Editing a minibinder against an Acinetobacter GyrI-like protein

The binder covers a surface made mostly of beta strands, together with the very start of the target's chain, where greasy side chains lie among polar and acidic ones. The target is a GyrI-like small molecule binding domain-containing protein from Acinetobacter, possibly just one domain of it, and the binder is an 86-residue helical miniprotein. All structures and binding outcomes here are computed, and none has been measured.

Target sequence: MQFKTPVTIVGAKPVDFKDDKTGRHYDYVTLYVEMPLDQSQGKNWGNAIEVFKWLDHTNIEKLKTLKAPLKCEMLVEAVSTGKETNLVCLDVYLPQAKPA

Starting binder: MKSKEERKKERKERLKKLLKRLQEILNKIMKNSGNPKKRKKEIKKFRKAIKELMKLLKGMPPDDETKADMVLLKFMLRWANSLMNQ

The two are predicted to dock like this:
Amino acid sequence: MQFKTPVTIVGAKPVDFKDDKTGRHYDYVTLYVEMPLDQSQGKNWGNAIEVFKWLDHTNIEKLKTLKAPLKCEMLVEAVSTGKETNLVCLDVYLPQAKPA
Amino acid sequence: MKSKEERKKERKERLKKLLKRLQEILNKIMKNSGNPKKRKKEIKKFRKAIKELMKLLKGMPPDDETKADMVLLKFMLRWANSLMNQ
């Protein structure tokens, strides 16, 4: 199931390293996405941060000409690994970046 | 008489149609950002559609795909609930 949703990206971090213990290569951009807390009961205040993985790490280059916080659309998918279910970013629909 | 495979296909098609409707309502919410009454009406429709889809999933076997879909819907419902309180 995939869904295109408006988001506010408040930060991003490229991850490109190989874990020597497992041999696993971690290759993605970590996206920090601001999401409202559920206010339906009036107990919560402010926003939470949801973390998405956006494969691969070179996608960080698409953000370099833009400022955080960034309001955009993101294609999200929930992916099951058998034990865990994670939210994954399949694509970020960015405004056209202008040179310089 | 419908086979097990036909019933599974029908549920997936219903799920796909409801997802398409969710996306259409979301697009209307974004287009009506300048009209608070219309935007709020569309947000209410969006929340109802999410809840309907969650109810459909709760009636299905709790496999990994259904659990993943439920996580996505809970994410979307949290977003919609916040918009209602603006």

Each candidate is built on the best design so far and compared with it. Edits are always to the binder.

True or false: N27D lowers predicted binding relative to the starting design.

Result: False; it is about the same. Neither asparagine nor aspartate at this helix 1 position keeps steady contact with the target, and the edit is set aside.

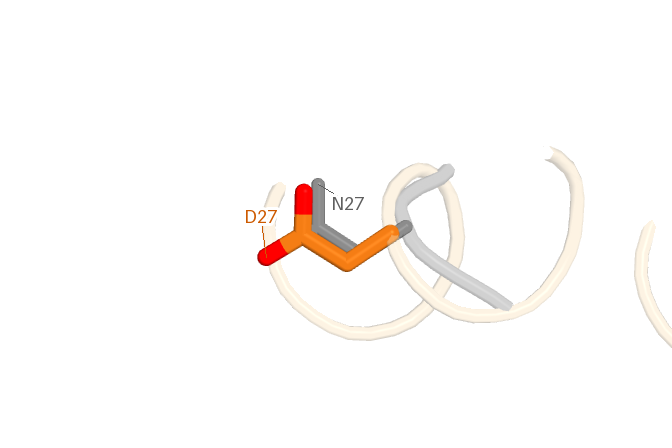
N27D, with no target residue near enough to draw; close-ups show the old side chain gray, the new orange and target residues blue. These views use one predicted model apiece and draw its polar contacts as dashes; only those that persist from model to model count as bonds in the text.

Does W79M leave predicted binding unchanged?

Result: No, it goes up, and W79M is carried forward. The helix 3 tryptophan lies against target P6 and M35, while methionine keeps only M35. Binder L26 gains target T5, and binder F75 trades target L87 for E50. A slimmer, flexible side chain may let the helices settle better.

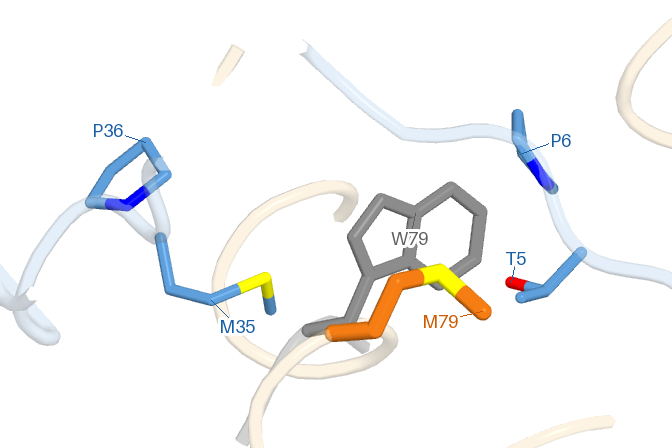
W79M beside target T5, P6, M35 and P36.

Is L19S something I'd regret ordering, going by predicted binding?

Result: No, it improves greatly, and L19S is kept. This helix 1 position shifts from target M1 to F3. Binder L53 picks up M1 and binder L72 reaches F3 and E77, while binder Q23, L26 and F46 lose F3. The small serine plausibly makes room for the target's first residues to repack.

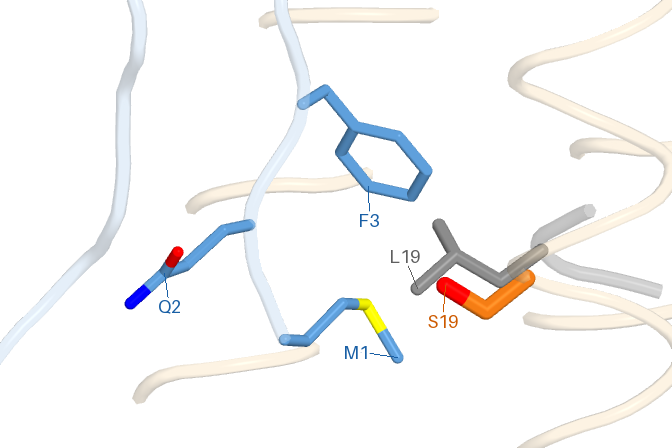
L19S beside target M1, Q2 and F3.

True or false: with L26Y+E52K, the binder is no longer expected to bind as well as the best design so far.

Result: True, and by a wide margin. On helix 1, L26 rests on target T5 and P6. Tyrosine adds K4 and a hydrogen bond to E73, but binder Q23 loses its packing against K4. Position 52, on helix 2, has no steady contact either way. This pair alone cannot assign blame.

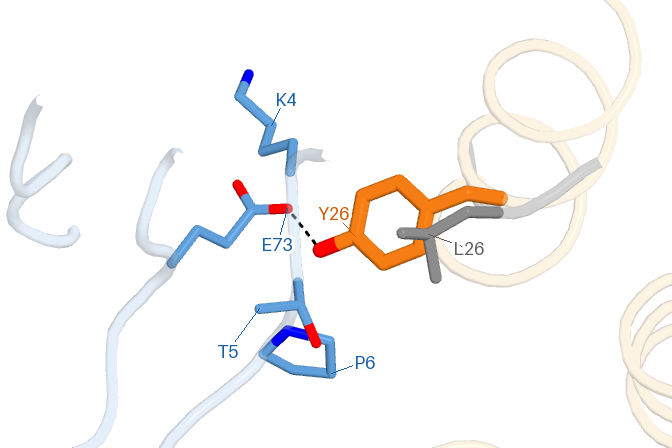
L26Y beside target K4, T5, P6 and E73.

Does V71A leave computed binding unchanged?

Result: Yes, roughly, and valine stays. It sits on helix 3 against target T85, whereas alanine only grazes T85 and L87, so this contact seems to contribute little.

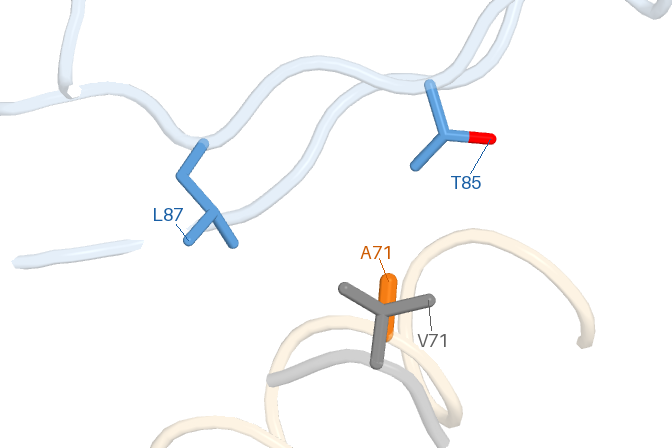
V71A beside target T85 and L87.

Would I regret ordering L26Y by itself?

Result: Probably; predicted binding gets much worse, even without E52K. Tyrosine again reaches target K4 and hydrogen-bonds to E73, and binder F75 gains T5. But binder Q23 comes off K4 and binder M30 off P6, suggesting that the bulky ring displaces its neighbours at a cost the new bond cannot repay.

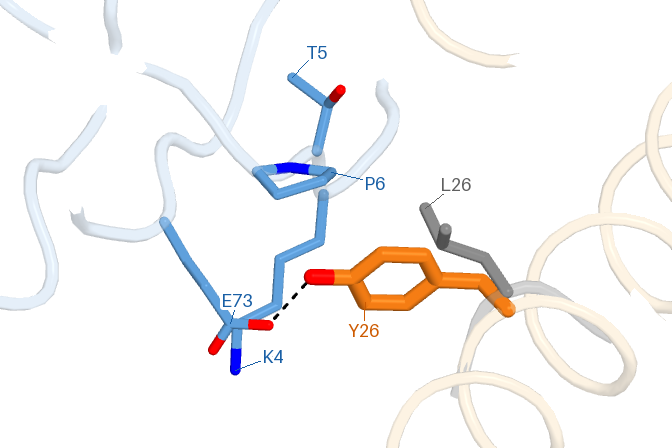
L26Y beside target K4, T5, P6 and E73.

True or false: E65K weakens modelled binding.

Result: False; it holds about level, and the edit is not adopted here. The helix 3 glutamate has no steady target contact, and lysine merely brushes target M1.

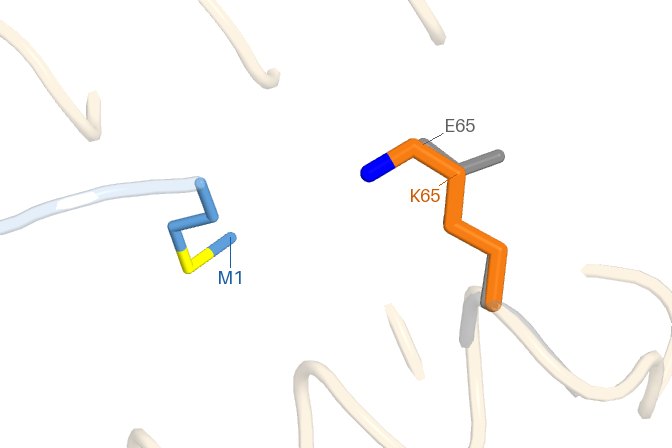
E65K beside target M1.

Does E10R leave predicted binding where it is?

Result: Yes, about the same, so E10 remains. The charge reverses at a helix 1 position where neither side chain steadily meets the target.

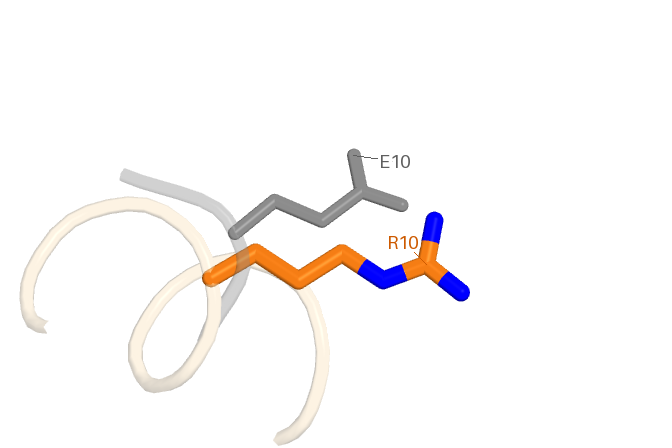
E10R, with no target residue near enough to draw.

Is K74E an order I'd regret?

Result: Not really; expected binding hardly moves, and K74 stays. Although helix 3 supplies much of the interface, neither lysine nor glutamate here engages the target.

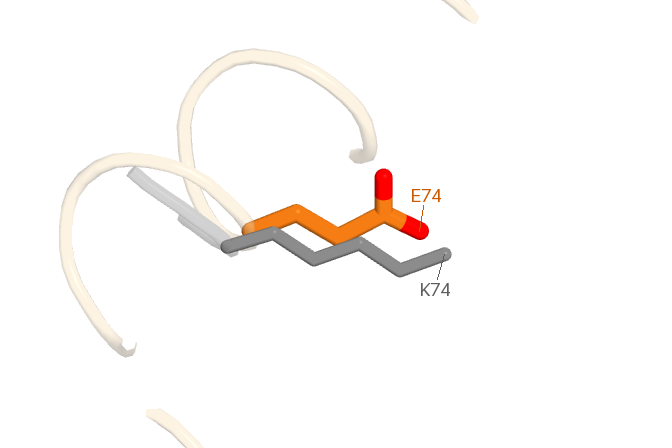
K74E, with no target residue near enough to draw.

True or false: M30H+S82A is predicted to bind less well than the best design so far.

Result: True. On helix 1, M30 lies against target P6 and E73, while histidine just skims E73. On helix 3, position 82 meets target P36 as either serine or alanine. The lost methionine packing is the likelier cause, though the edits come together.

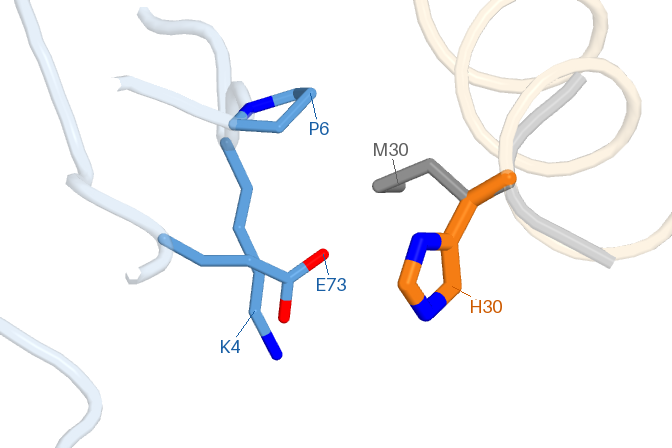
M30H beside target K4, P6 and E73.

Does M30H+E42A leave modelled binding unchanged?

Result: No, it goes down. Histidine again gives up target P6 and scarcely reaches E73, while position 42, on helix 2, has no steady contact before or after. The shorter, more polar ring may be a poor substitute for methionine against proline.

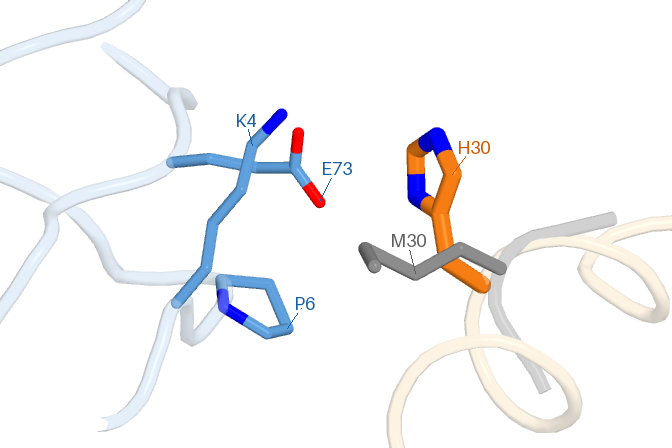
M30H beside target K4, P6 and E73.

Would I regret ordering L73F?

Result: Probably; computed binding gets worse. Both side chains at this helix 3 position touch target M1 and F3. Binder S19 gains M1 and binder Q23 gains F3, but binder L53 loses M1. The larger ring may crowd this cluster, though the contacts do not clearly explain the drop.

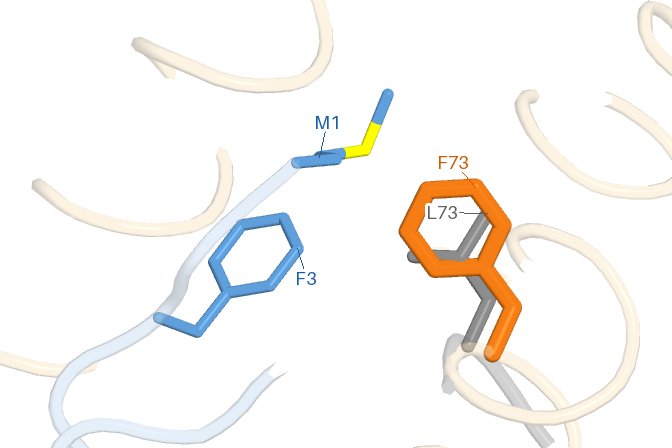
L73F beside target M1 and F3.

True or false: M30H+V71A falls short of the best design so far in predicted binding.

Result: True, it does less well. H30 has no steady hold on target P6 or E73, and A71 only brushes T85 and L87. Since V71A alone makes little difference and every M30H pairing falls behind, the histidine is the probable culprit.

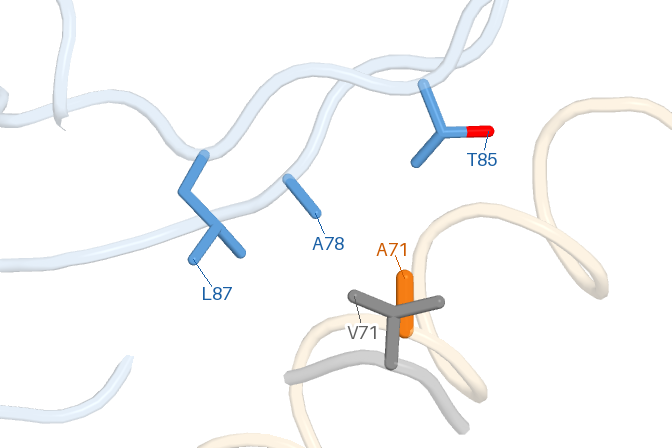
V71A beside target A78, T85 and L87.

Does D69I leave expected binding unchanged?

Result: No, it falls sharply. Aspartate and isoleucine both touch target M1 from helix 3, but binder L73 loses M1 and F3. The branched side chain may disturb that packing, or the acid may suit the target's positively charged amino terminus, although no salt bridge is seen.

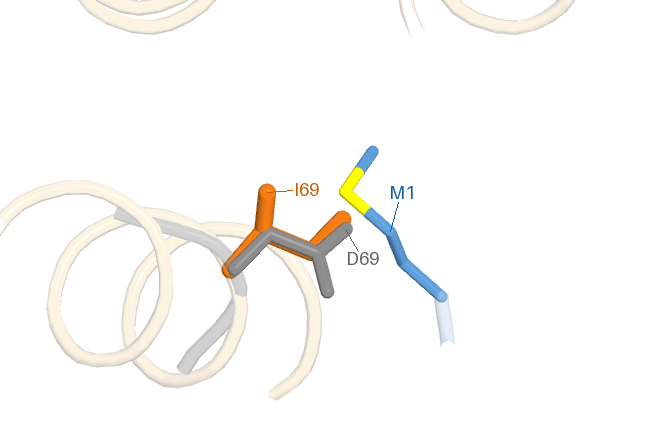
D69I beside target M1.

Is F75S something I'd regret ordering?

Result: Very likely; predicted binding is far worse. From helix 3, phenylalanine spans target M35, E50, F52 and L87. Serine hardly reaches M35, and binder L72 also loses target V76. A small polar group presumably leaves this largely greasy patch unfilled.

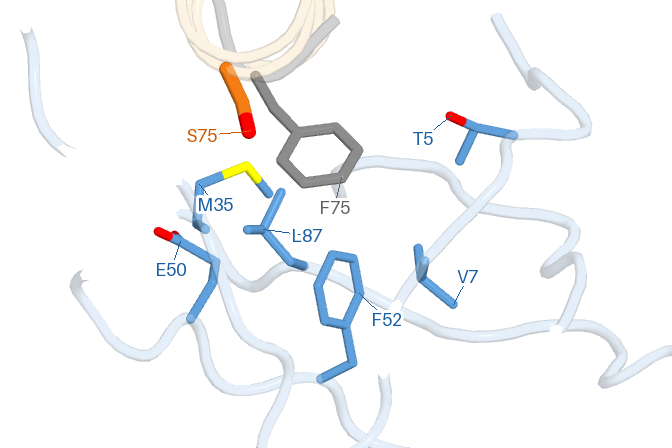
F75S beside target M35, E50, F52 and L87.

True or false: L53R+M79H reduces computed binding.

Result: True, by a lot. On helix 2, arginine touches target M1 as leucine does. M79 here rests on target T5 and P6; histidine contacts T5, V7 and M35 and hydrogen-bonds to T5 and the P6 backbone, while binder L26 loses P6. Polar groups may be costly to bury at these greasy sites, but neither edit is tested alone.

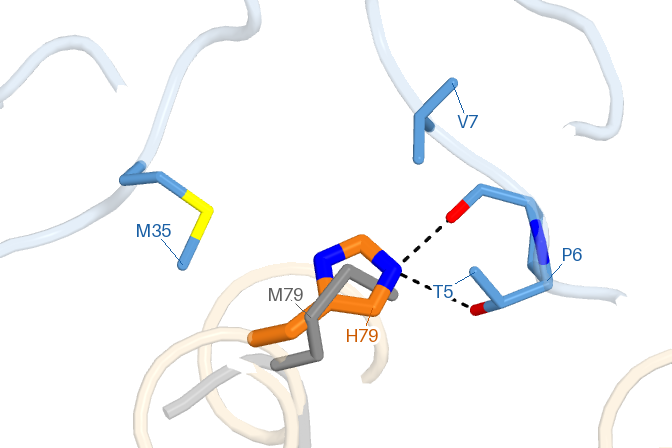
M79H beside target T5, P6, V7 and M35.

Does L26T+S82P leave predicted binding unchanged?

Result: No, it drops steeply. Threonine gives up leucine's hold on target T5 and P6 and only grazes K4, and binder L53 loses target M1. Proline still meets target P36, but tends to disrupt helices. Either edit could be responsible.

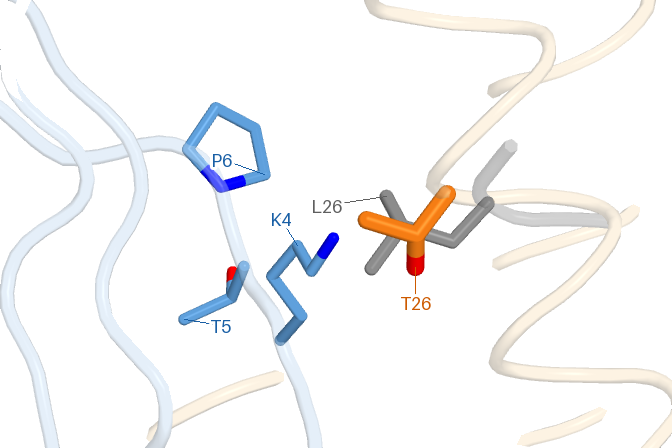
L26T beside target K4, T5 and P6.

Would I regret ordering F46L+E65K?

Result: No, modelled binding improves, and both edits are kept. Position 46, on helix 2, has no steady target contact before or after, and K65 just brushes target M1. Binder L26 trades target P6 for F3, binder M30 gains K4, and binder D64 loses S80. As E65K alone changes little, F46L may help by adjusting packing inside the binder, though it could depend on K65.

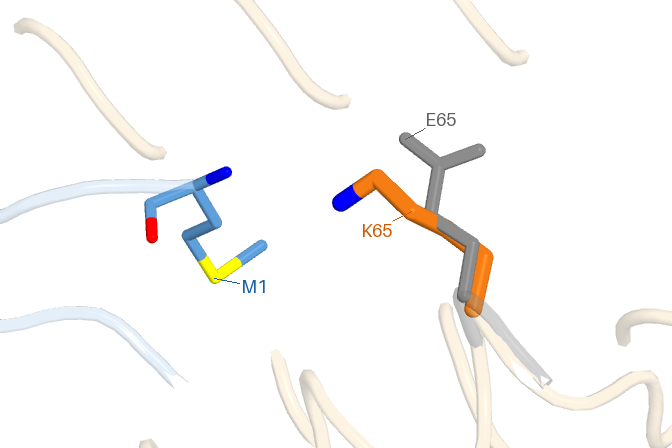
E65K beside target M1.

The best design overall carries L19S+F46L+E65K+W79M. It is predicted to bind far better than the start, and its interface is modelled with confidence.

Final binder: MKSKEERKKERKERLKKLSKRLQEILNKIMKNSGNPKKRKKEIKKLRKAIKELMKLLKGMPPDDKTKADMVLLKFMLRMANSLMNQ

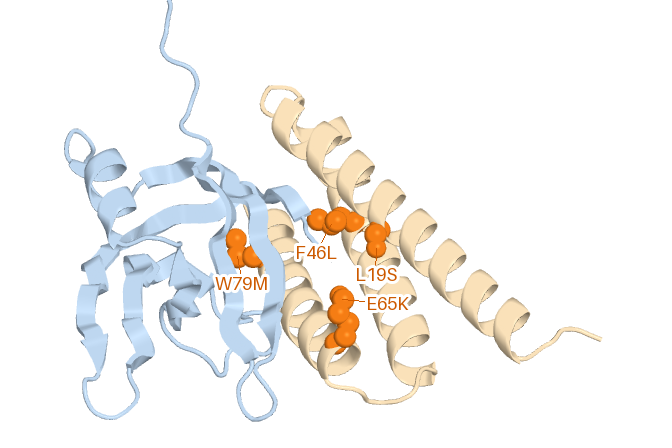
The final complex, with the target pale blue, the binder pale orange and side chains that differ from the start as orange spheres.

What does this target want from a binder? The predictions favor a close, mostly hydrophobic fit around target M1 and F3, lined by binder L15, L22, L26, L53, L72, L73 and M76, with a small serine at 19 and aspartate at 69. They favor leucine at 26 and methionine at 30 along the target strand from F3 to P6, a large aromatic at 75 over target M35, F52 and L87, and methionine over tryptophan at 79. Binder Q23 hydrogen-bonds to the target K4 backbone and binder R78 forms a salt bridge with target E50, though neither is tested by an edit.

The predictions argue against bulkier rings at binder positions 26 and 73, isoleucine at 69, serine at 75 and probably histidine at 30. Added hydrogen bonds do not rescue candidates that lose packing, and charge changes at 10, 27, 65 and 74 make little predicted difference on their own.